Designing an antibody against the B5 domain of phenylalanine–tRNA ligase

This site posed a problem of mixed chemistry: hydrophobic helical side chains lay beside a cluster of carboxylates, and covering the first risked stripping water from the second. The target was the B5 domain of the phenylalanine–tRNA ligase beta subunit from Sulfurisphaera tokodaii. All structures and binding outcomes came from computation, not measurement.

Target: LQHKSIKITAEYINKILGTNLNKNEIIEYLKMARFDVNDLGKEIEVIIPPYRNDILSQIDITEEVAITYGYNNLSP

Starting Fv: VH: QVQLVQSGAEVKKPGSSVKVSCKASGGFSERTVIHWVRQAPGQGLEYLGYIWPQIGLINYNEKFKGRVTITADKSTSTAYMELSSLRSEDTAVYYCARGLLFRRSGGEFYWGQGTMVTVSS VL: DVVMTQSPLSLPVTLGQPASISCRSSQSLLQLNGNNYLYWFQQRPGQSPRRLIYKASNRASGVPDRFSGSGSGTDFTLKISRVEAEDVGVYYCMQVIQIPLTFGQGTKLEIK

Folding the sequences together gives this model.
């Protein structure tokens, strides 16, 4: 099976979540959520495991960041 | 079958605070988000913020800068919204609503019955 | 913030006639997954809002088929094919693409 990828920006994620995370924090959260990530500069490329049928677009990646962010930092 | 039951109406003086509760009768699921929205008499809807209780993520409408505090108690499946430094223009019906923040497939967004908060001297 | 603009704000309609409500957003609500994150709510007098349409065109459970939603991107429409007395109330559109969630001003539907 081929691995699908989704490109996304920190700006997109922060706009949706209302956060101010930097790119490196986002990459770390995605890796903690078991995604492989390539840093392309402005964009990051998220490699989707074949068993994750629920990851279809940037908003799904954003949700995964939110879950890991909340778990790791419990609300201010 | 999921119901949100809010606390009763309140009358408050200017400068005080109010805390409205919102109980999810079916409990919080892992992805439950509780939103807070208010409606001044004869006016439209205004968003206050949300909490995602399972993961502790909270976000506030910046318009309310430090006057609103949203919390939740997972053990009782109850969310709370507290608004401080009350003014007459805060008189409104305050609603909680249950929904998934980033729902990809379903359109879940269920409103509580509302809590009237009247601010008068 | 995403600005949501409804028209008309007041909509008198004769029973049995169609009604149409427009909602425009300041930013596209269309996401790469093909969905438009636009909801429609109905608020009957004295009641909390109830969901009518989710993701622009999907009718919520229990909503009569005379209600339909259409549109994409920045322009959306709620249609009622034949207005009934029970349809009196205020209708709101809402965007769900960014925080804060924002609403149109509301359209008050009334029977003339």
């Amino acid at each position: 099976l081929q691995h699908k990828s989704i490109k996304i920006t920190a700006e997109y994620i922060n706009k949706i979540l209302g956060t101010n995370l930097n790119k490196n924090e986002i990459i770390e959260y995605l890796k903690m959520a078991r995604f492989d990530v390539n840093d392309l500069g402005k964009e990051i490329e998220v490699i989707i495991p074949p068993y994750r049928n629920d990851i279809l677009s940037q908003i799904d990646i954003t949700e995964e960041v939110a879950i890991t962010y909340g778990y790791n930092n419990l609300s201010p | 079958q999921v119901q949100l039951v809010q606390s009763g109406a309140e009358v408050k003086k200017p400068g005080s605070s109010v805390k409205v509760s919102c109980k999810a009768s079916g409990g919080f699921s892992e992805r439950t988000v509780i939103h807070w929205v208010r409606q001044a008499p004869g006016q439209g809807l205004e968003y206050l913020g949300y909490i995602w209780p399972q993961i502790g993520l909270i976000n506030y409408n910046e318009k309310f800068k430090g006057r609103v505090t949203i919390t939740a108690d997972k053990s009782t499946s109850t969310a709370y919204m507290e608004l401080s430094s009350l003014r007459s223009e805060d008189t409104a019906v305050y609603y909680c609503a249950r929904g998934l923040l980033f729902r990809r497939s379903g359109g879940e967004f269920y409103w509580g019955q509302g809590t009237m908060v009247t601010v008068s001297s | 913030d995403v600005v949501m603009t409804q028209s008309p704000l007041s909509l008198p309609v004769t029973l049995g006639q169609p009604a149409s409500i427009s909602c425009r957003s300041s930013q596209s609500l269309l996401q790469l997954n093909g969905n438009n994150y636009l909801y429609w709510f109905q608020q009957r007098p004295g009641q909390s809002p109830r969901r009518l349409i989710y993701k622009a065109s999907n009718r919520a459970s229990g909503v009569p088929d005379r209600f339909s939603g259409s549109g994409s991107g920045t322009d959306f429409t709620l249609k009622i094919s034949r207005v009934e007395a029970e349809d009196v109330g205020v209708y709101y559109c809402m965007q769900v693409i960014q925080i804060p969630l924002t609403f149109g001003q509301g359209t008050k539907l009334e029977i003339k």

Numbering is sequential along each chain. Antibody residues are marked VH or VL, and unmarked residues are the target's. Each round edited the template, the best design so far.

Round 1 combined VH G56S and F102I. VH Gly56 in CDR-H2 had grazed Leu74, while VH Phe102 in CDR-H3 lay against Ile16, Leu17, Ile59 and Glu63. Predicted binding was preserved, and the template stayed. The serine made no lasting contact. The isoleucine kept the ring's partners and added Thr62, suggesting that an aliphatic group could serve here.

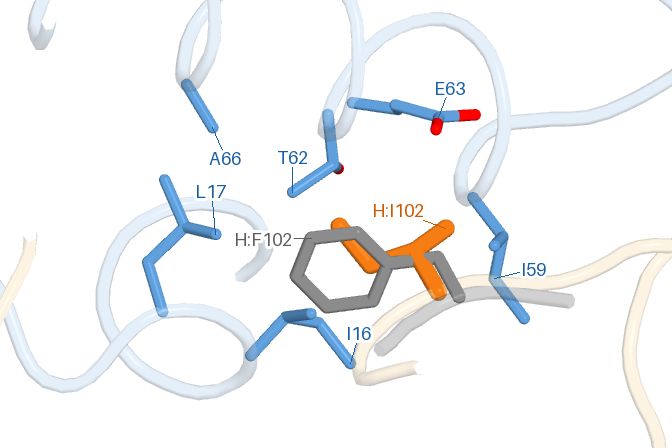
VH F102I (old side chain gray, new orange) beside target Ile16, Leu17, Ile59 and Glu63 (blue). In every panel, a dashed line is a polar contact in that particular model; the description keeps to bonds found in a majority of the models.

Round 2 tried VH R104H and VL L32K. The arginine had bonded to the Asp54 backbone and formed salt bridges with Asp60 and Glu63; the CDR-L1 leucine touched Gln58. The variant was predicted to underperform the template. No reliable pose emerged, but a mostly neutral histidine would plausibly pair less well with those acids.

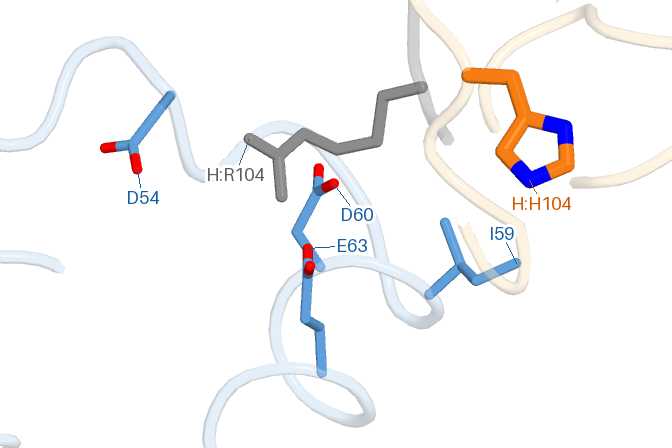
VH R104H overlaid on the earlier pose, near Asp54, Asp60 and Glu63.

Round 3 brought VH L100P, at a CDR-H3 position without steady contact, and VL L32S, replacing the leucine against Gln58. With these introduced, predicted binding improved greatly, and this became the template. The serine hydrogen-bonded to the Leu56 backbone, while the proline stayed clear of the target. VH Tyr50 gained a bond to the Ile16 backbone, and VH Trp52 and VH Leu57 reached Ala66, although bonds to Leu17 and Tyr12 and packing on Lys15 lapsed. Proline may have stiffened the loop, but neither edit was tested alone.

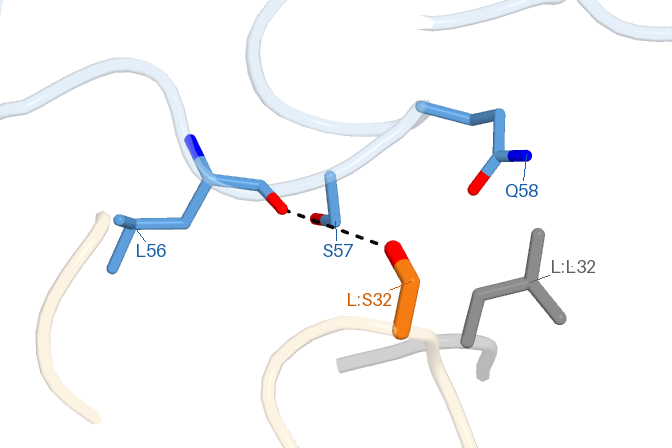
VL L32S beside Leu56, Ser57 and Gln58.

Round 4 paired VH R104S with VL I99N. The arginine now only brushed Asp54 and Ile55, and the CDR-L3 isoleucine rested on Ile16. The computed consequence was much weaker binding. The serine bonded to Glu63 and the asparagine to the Lys15 and Ile16 backbone, but VH Tyr50 and VH Asn59 lost their bonds to those backbone positions. New hydrogen bonds apparently displaced existing ones.

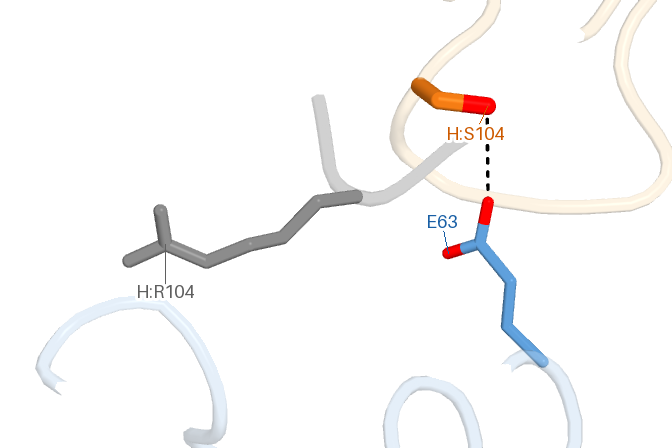
VH R104S near Glu63, with the old binder overlaid on the new pose.

Round 5 made VH W52D and L57T in CDR-H2, where tryptophan had covered Ala66 and Ile67, and leucine Ala66 and Tyr69. Predicted binding was severely impaired, with no dependable pose. Smaller, polar groups probably suited this hydrophobic helix face poorly.

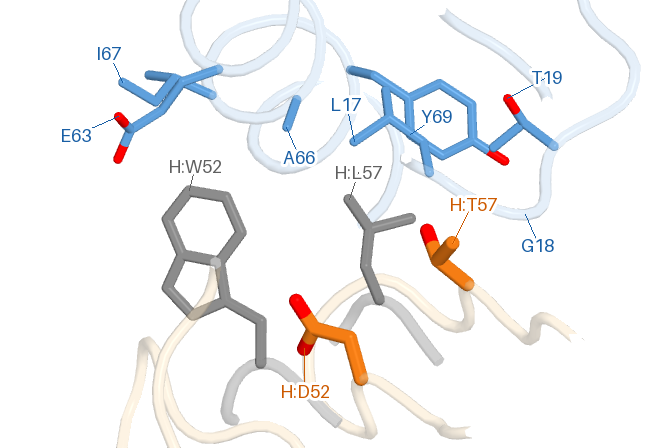
VH W52D and L57T near Ala66, Ile67 and Tyr69.

Round 6 joined VH S29L, at a noncontacting CDR-H1 position, to VL N33D, whose asparagine had touched Leu56 and Ser57. Modelled binding paralleled that of the template, which was retained. The leucine found no partner and the aspartate kept only Leu56, suggesting some tolerance at both positions.

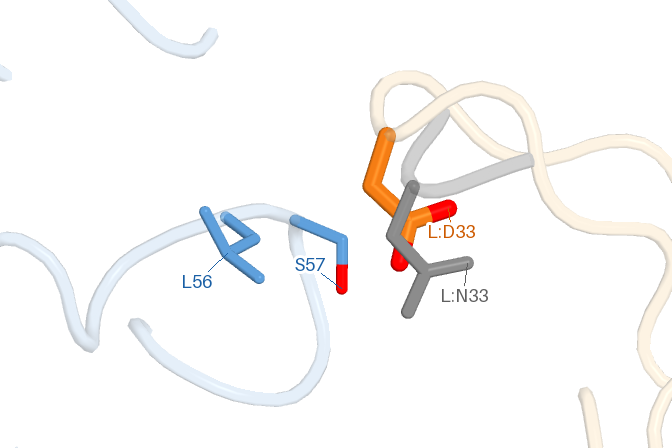
VL N33D beside Leu56 and Ser57.

Round 7 used VH F102W and R104N, enlarging the ring on the Ile16 patch and replacing the arginine near Asp54. Once they were introduced, predicted binding declined sharply. Tryptophan kept the hydrophobic partners but lost Glu63, and asparagine held no contact. Extra bulk, lost charge or both could have been responsible.

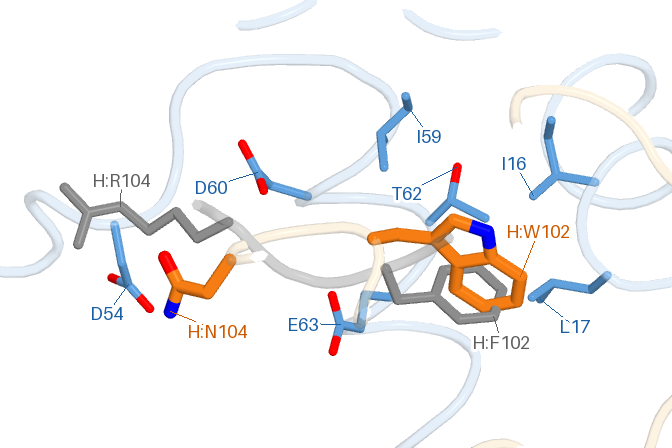
VH F102W and R104N near Ile16, Leu17, Asp54 and Glu63.

Round 8 tested VH I58L and VL I97F. The first isoleucine had skimmed Leu17 and Gly18, the second Tyr12 and Ile16. The predicted effect was weaker binding. Both replacements remained peripheral. Contacts with Tyr12 and Lys15 returned elsewhere, but VL Ser32 lost its Leu56 bond, perhaps because the light chain shifted.

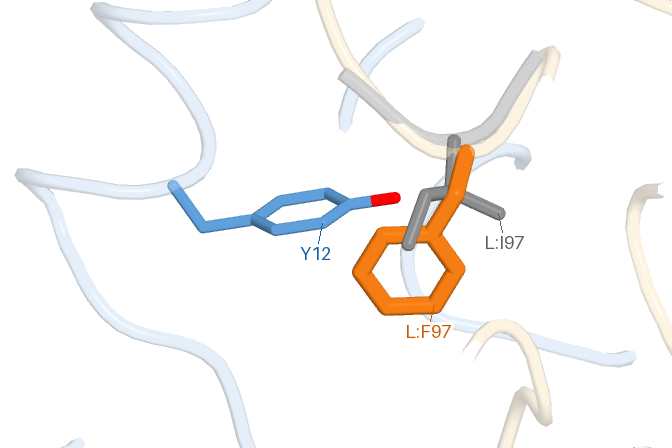
VL I97F beside Tyr12.

Round 9 introduced VH Y50F and F102K, removing the hydroxyl bonded to the Ile16 backbone and the ring against Ile16, Leu17 and Ile59. Computed binding was heavily impaired, and the pose was uncertain. Losing a hydrogen bond and burying a charge were both plausible costs.

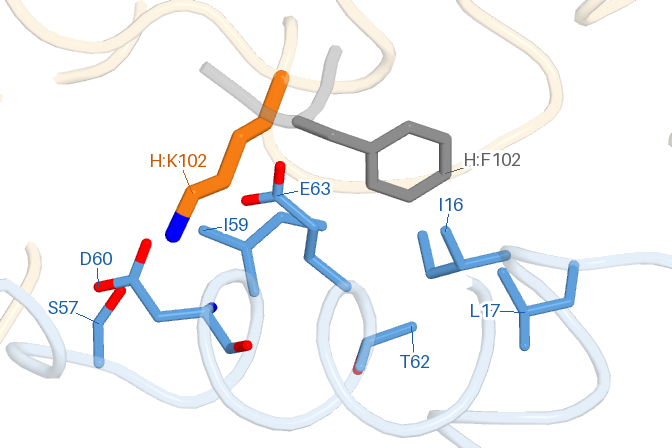
VH F102K overlaid on the earlier pose, near Ile16, Leu17 and Ile59.

Round 10 made VH Y50A and VL S32N, changing residues bonded to the backbones of Ile16 and Leu56, respectively. The variant was predicted to underperform the template badly. It had no trustworthy pose, though alanine could have supplied neither the tyrosine's bulk nor its hydroxyl.

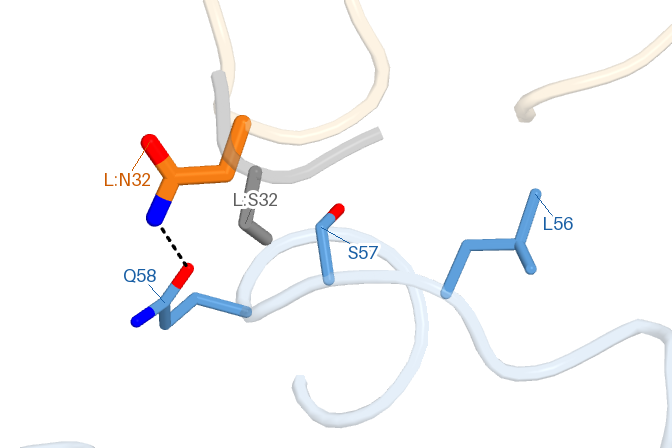
VL S32N near Leu56, Ser57 and Gln58.

Round 11 combined VH F102N, replacing the ring on the hydrophobic patch, with VL S32L, replacing the serine bonded to Leu56. With both in place, modelled binding declined. Asparagine hydrogen-bonded to Glu63 but left Ile16, Leu17 and Ile59, and leucine only grazed Ile6 and Leu56. The new bond seemingly could not repay those losses.

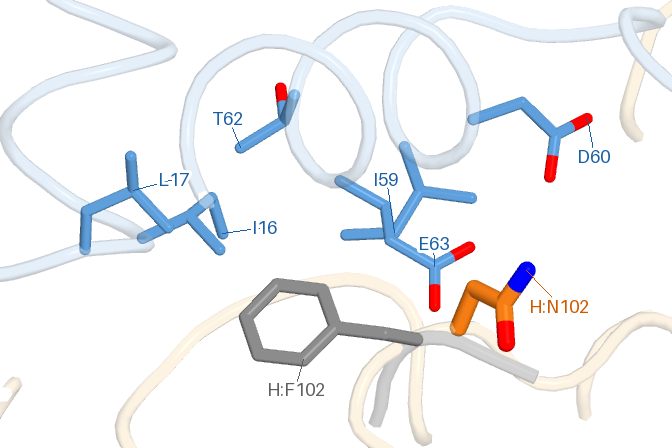
VH F102N near Ile16, Leu17, Ile59 and Glu63.

Round 12 paired VH Y50F with R104S, deleting the hydroxyl that reached Ile16 and the charge near Asp54. The expected consequence was far weaker binding. Without a credible pose, the likely costs of these two losses could not be separated.

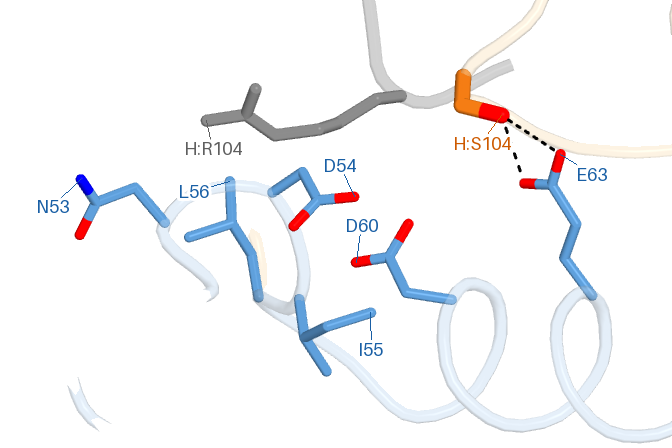
VH R104S near Asp54, Asp60 and Glu63.

Round 13 tried VH R104P and VL I97W, where arginine had brushed Asp54 and Ile55, and isoleucine Tyr12 and Ile16. Predicted binding was strongly impaired. Tryptophan settled against Tyr12, but proline made no steady contact and VL Ser32 again lost its bond. The added packing probably could not offset that loss and the missing charge.

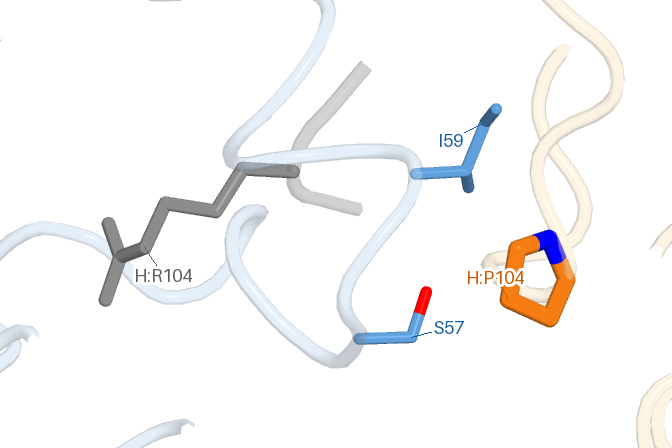
VH R104P near Ser57 and Ile59, with the old binder overlaid on the new pose.

Round 14 brought VH F102Q and R104F, replacing the ring against Ile16 and the arginine beside Asp54. In predicted binding, the variant fell far short of the template. No pose was convincing, but a polar group at the hydrophobic patch and a ring near the acids both looked mismatched.

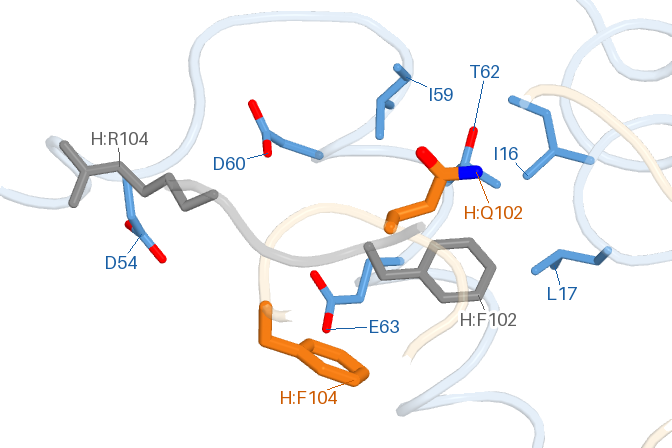
VH F102Q and R104F near Ile16, Leu17, Asp54 and Asp60.

Round 15 made VL S32M and N33D. The serine had bonded to the Leu56 backbone, and the asparagine lay against Leu56 and Ser57. When these were introduced, predicted binding improved, and the variant became the template. Methionine spread over Ile6, Ser57 and Gln58, aspartate kept Leu56, and VH Arg103 gained Leu56 packing and a bond to the Asp54 backbone. The flexible methionine may have more than repaid the lost hydrogen bond. That would fit the neutral round 6, which also contained VL N33D, though no variant isolated either edit.

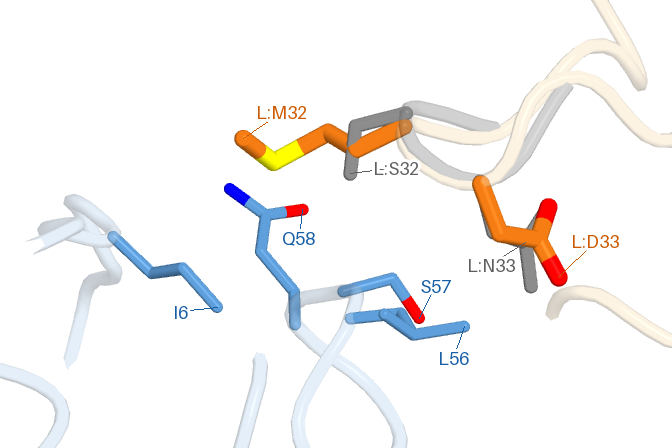
VL S32M and N33D beside Ile6, Leu56, Ser57 and Gln58.

Round 16 tested VH I55K and F102D. The isoleucine had skimmed Ala66, Ile67 and Gly70, and the phenylalanine's patch now included Thr62. The computed result was much poorer binding, with no settled pose. Aspartate would probably have been unwelcome both among hydrophobic groups and beside Glu63.

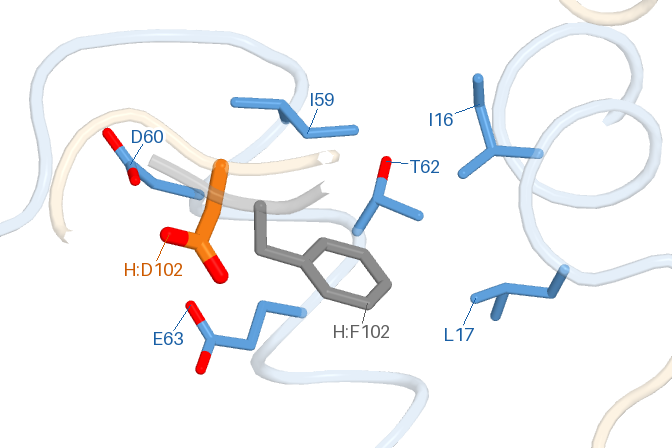
VH F102D near Ile16, Leu17, Asp60 and Glu63.

Round 17 joined VH G56T, at a glycine without steady contact, to VL I97L, at the edge of Tyr12 and Ile16. Predicted binding was preserved, and the template stayed. Threonine found no partner and leucine remained marginal, while VL Gln98 slipped off Lys15. These rim positions apparently tolerated modest changes.

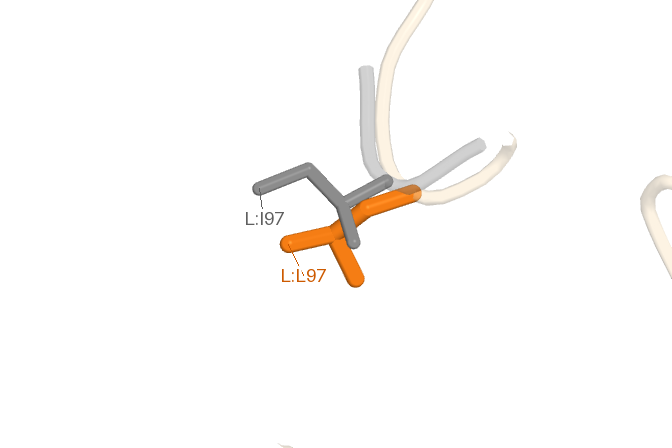
VL I97L, with no target residue close enough to draw.

Round 18 combined VH L57D and VL I99R, where leucine had rested on Leu17 and Tyr69, and isoleucine on Ile16. The variant was predicted to underperform the template by a wide margin. Its pose was unresolved, but charges at these hydrophobic contacts would likely have been costly to desolvate.

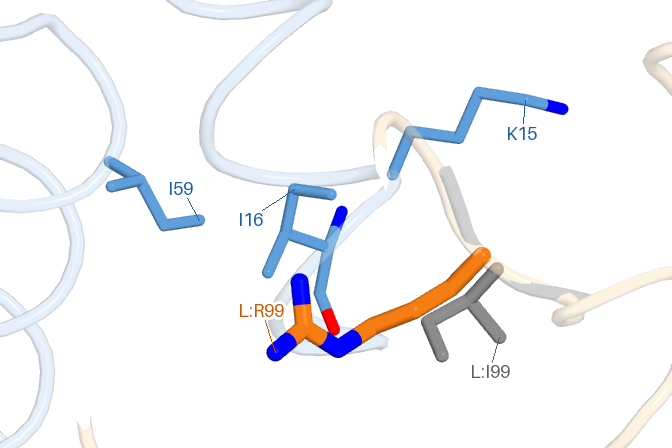
VL I99R overlaid on the earlier pose, near Lys15, Ile16 and Ile59.

The best design came from round 15 and carried VH L100P, VL S32M and VL N33D. It was predicted to bind far better than the start, with moderate confidence in its interface.

Final Fv: VH: QVQLVQSGAEVKKPGSSVKVSCKASGGFSERTVIHWVRQAPGQGLEYLGYIWPQIGLINYNEKFKGRVTITADKSTSTAYMELSSLRSEDTAVYYCARGPLFRRSGGEFYWGQGTMVTVSS VL: DVVMTQSPLSLPVTLGQPASISCRSSQSLLQMDGNNYLYWFQQRPGQSPRRLIYKASNRASGVPDRFSGSGSGTDFTLKISRVEAEDVGVYYCMQVIQIPLTFGQGTKLEIK

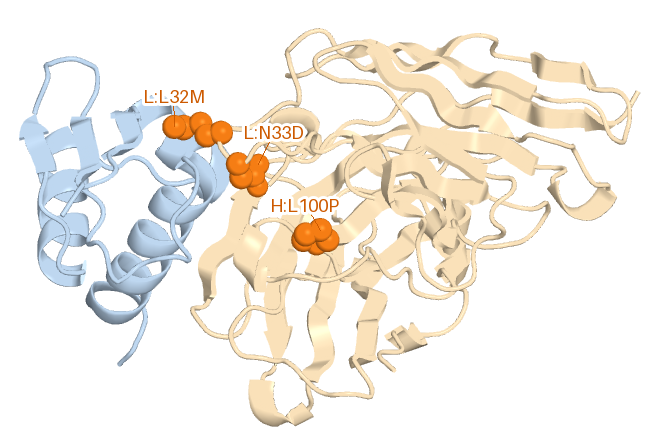
The final complex, with the target pale blue, the antibody pale orange and side chains changed from the start as orange spheres.

Overall, the predictions favored a hydrophobic centre: phenylalanine or isoleucine at VH 102 against Ile16, Leu17 and Ile59, supported by VH Leu101 and VL Ile99, with VH Trp52 and VH Leu57 along the helix bearing Ile67 and Tyr69. Around it, they favored backbone hydrogen bonds from VH Tyr50 and VH Asn59, and positive charge facing the acids. In the final model, VH Arg31 paired with Glu63, VH Arg103 with Asp60, and VH Arg104 with Asp54, Glu63 and Glu64, despite the nearby Arg52. Proline at VH 100 and methionine at VL 32 accompanied the gains.

Because edits came in pairs, individual blame remained an inference. Still, the predictions argued against polar or charged groups on the hydrophobic contacts, aromatic bulk at VL 97, losing the VH Tyr50 hydroxyl, and replacing VH Arg104, even where its contacts looked slight.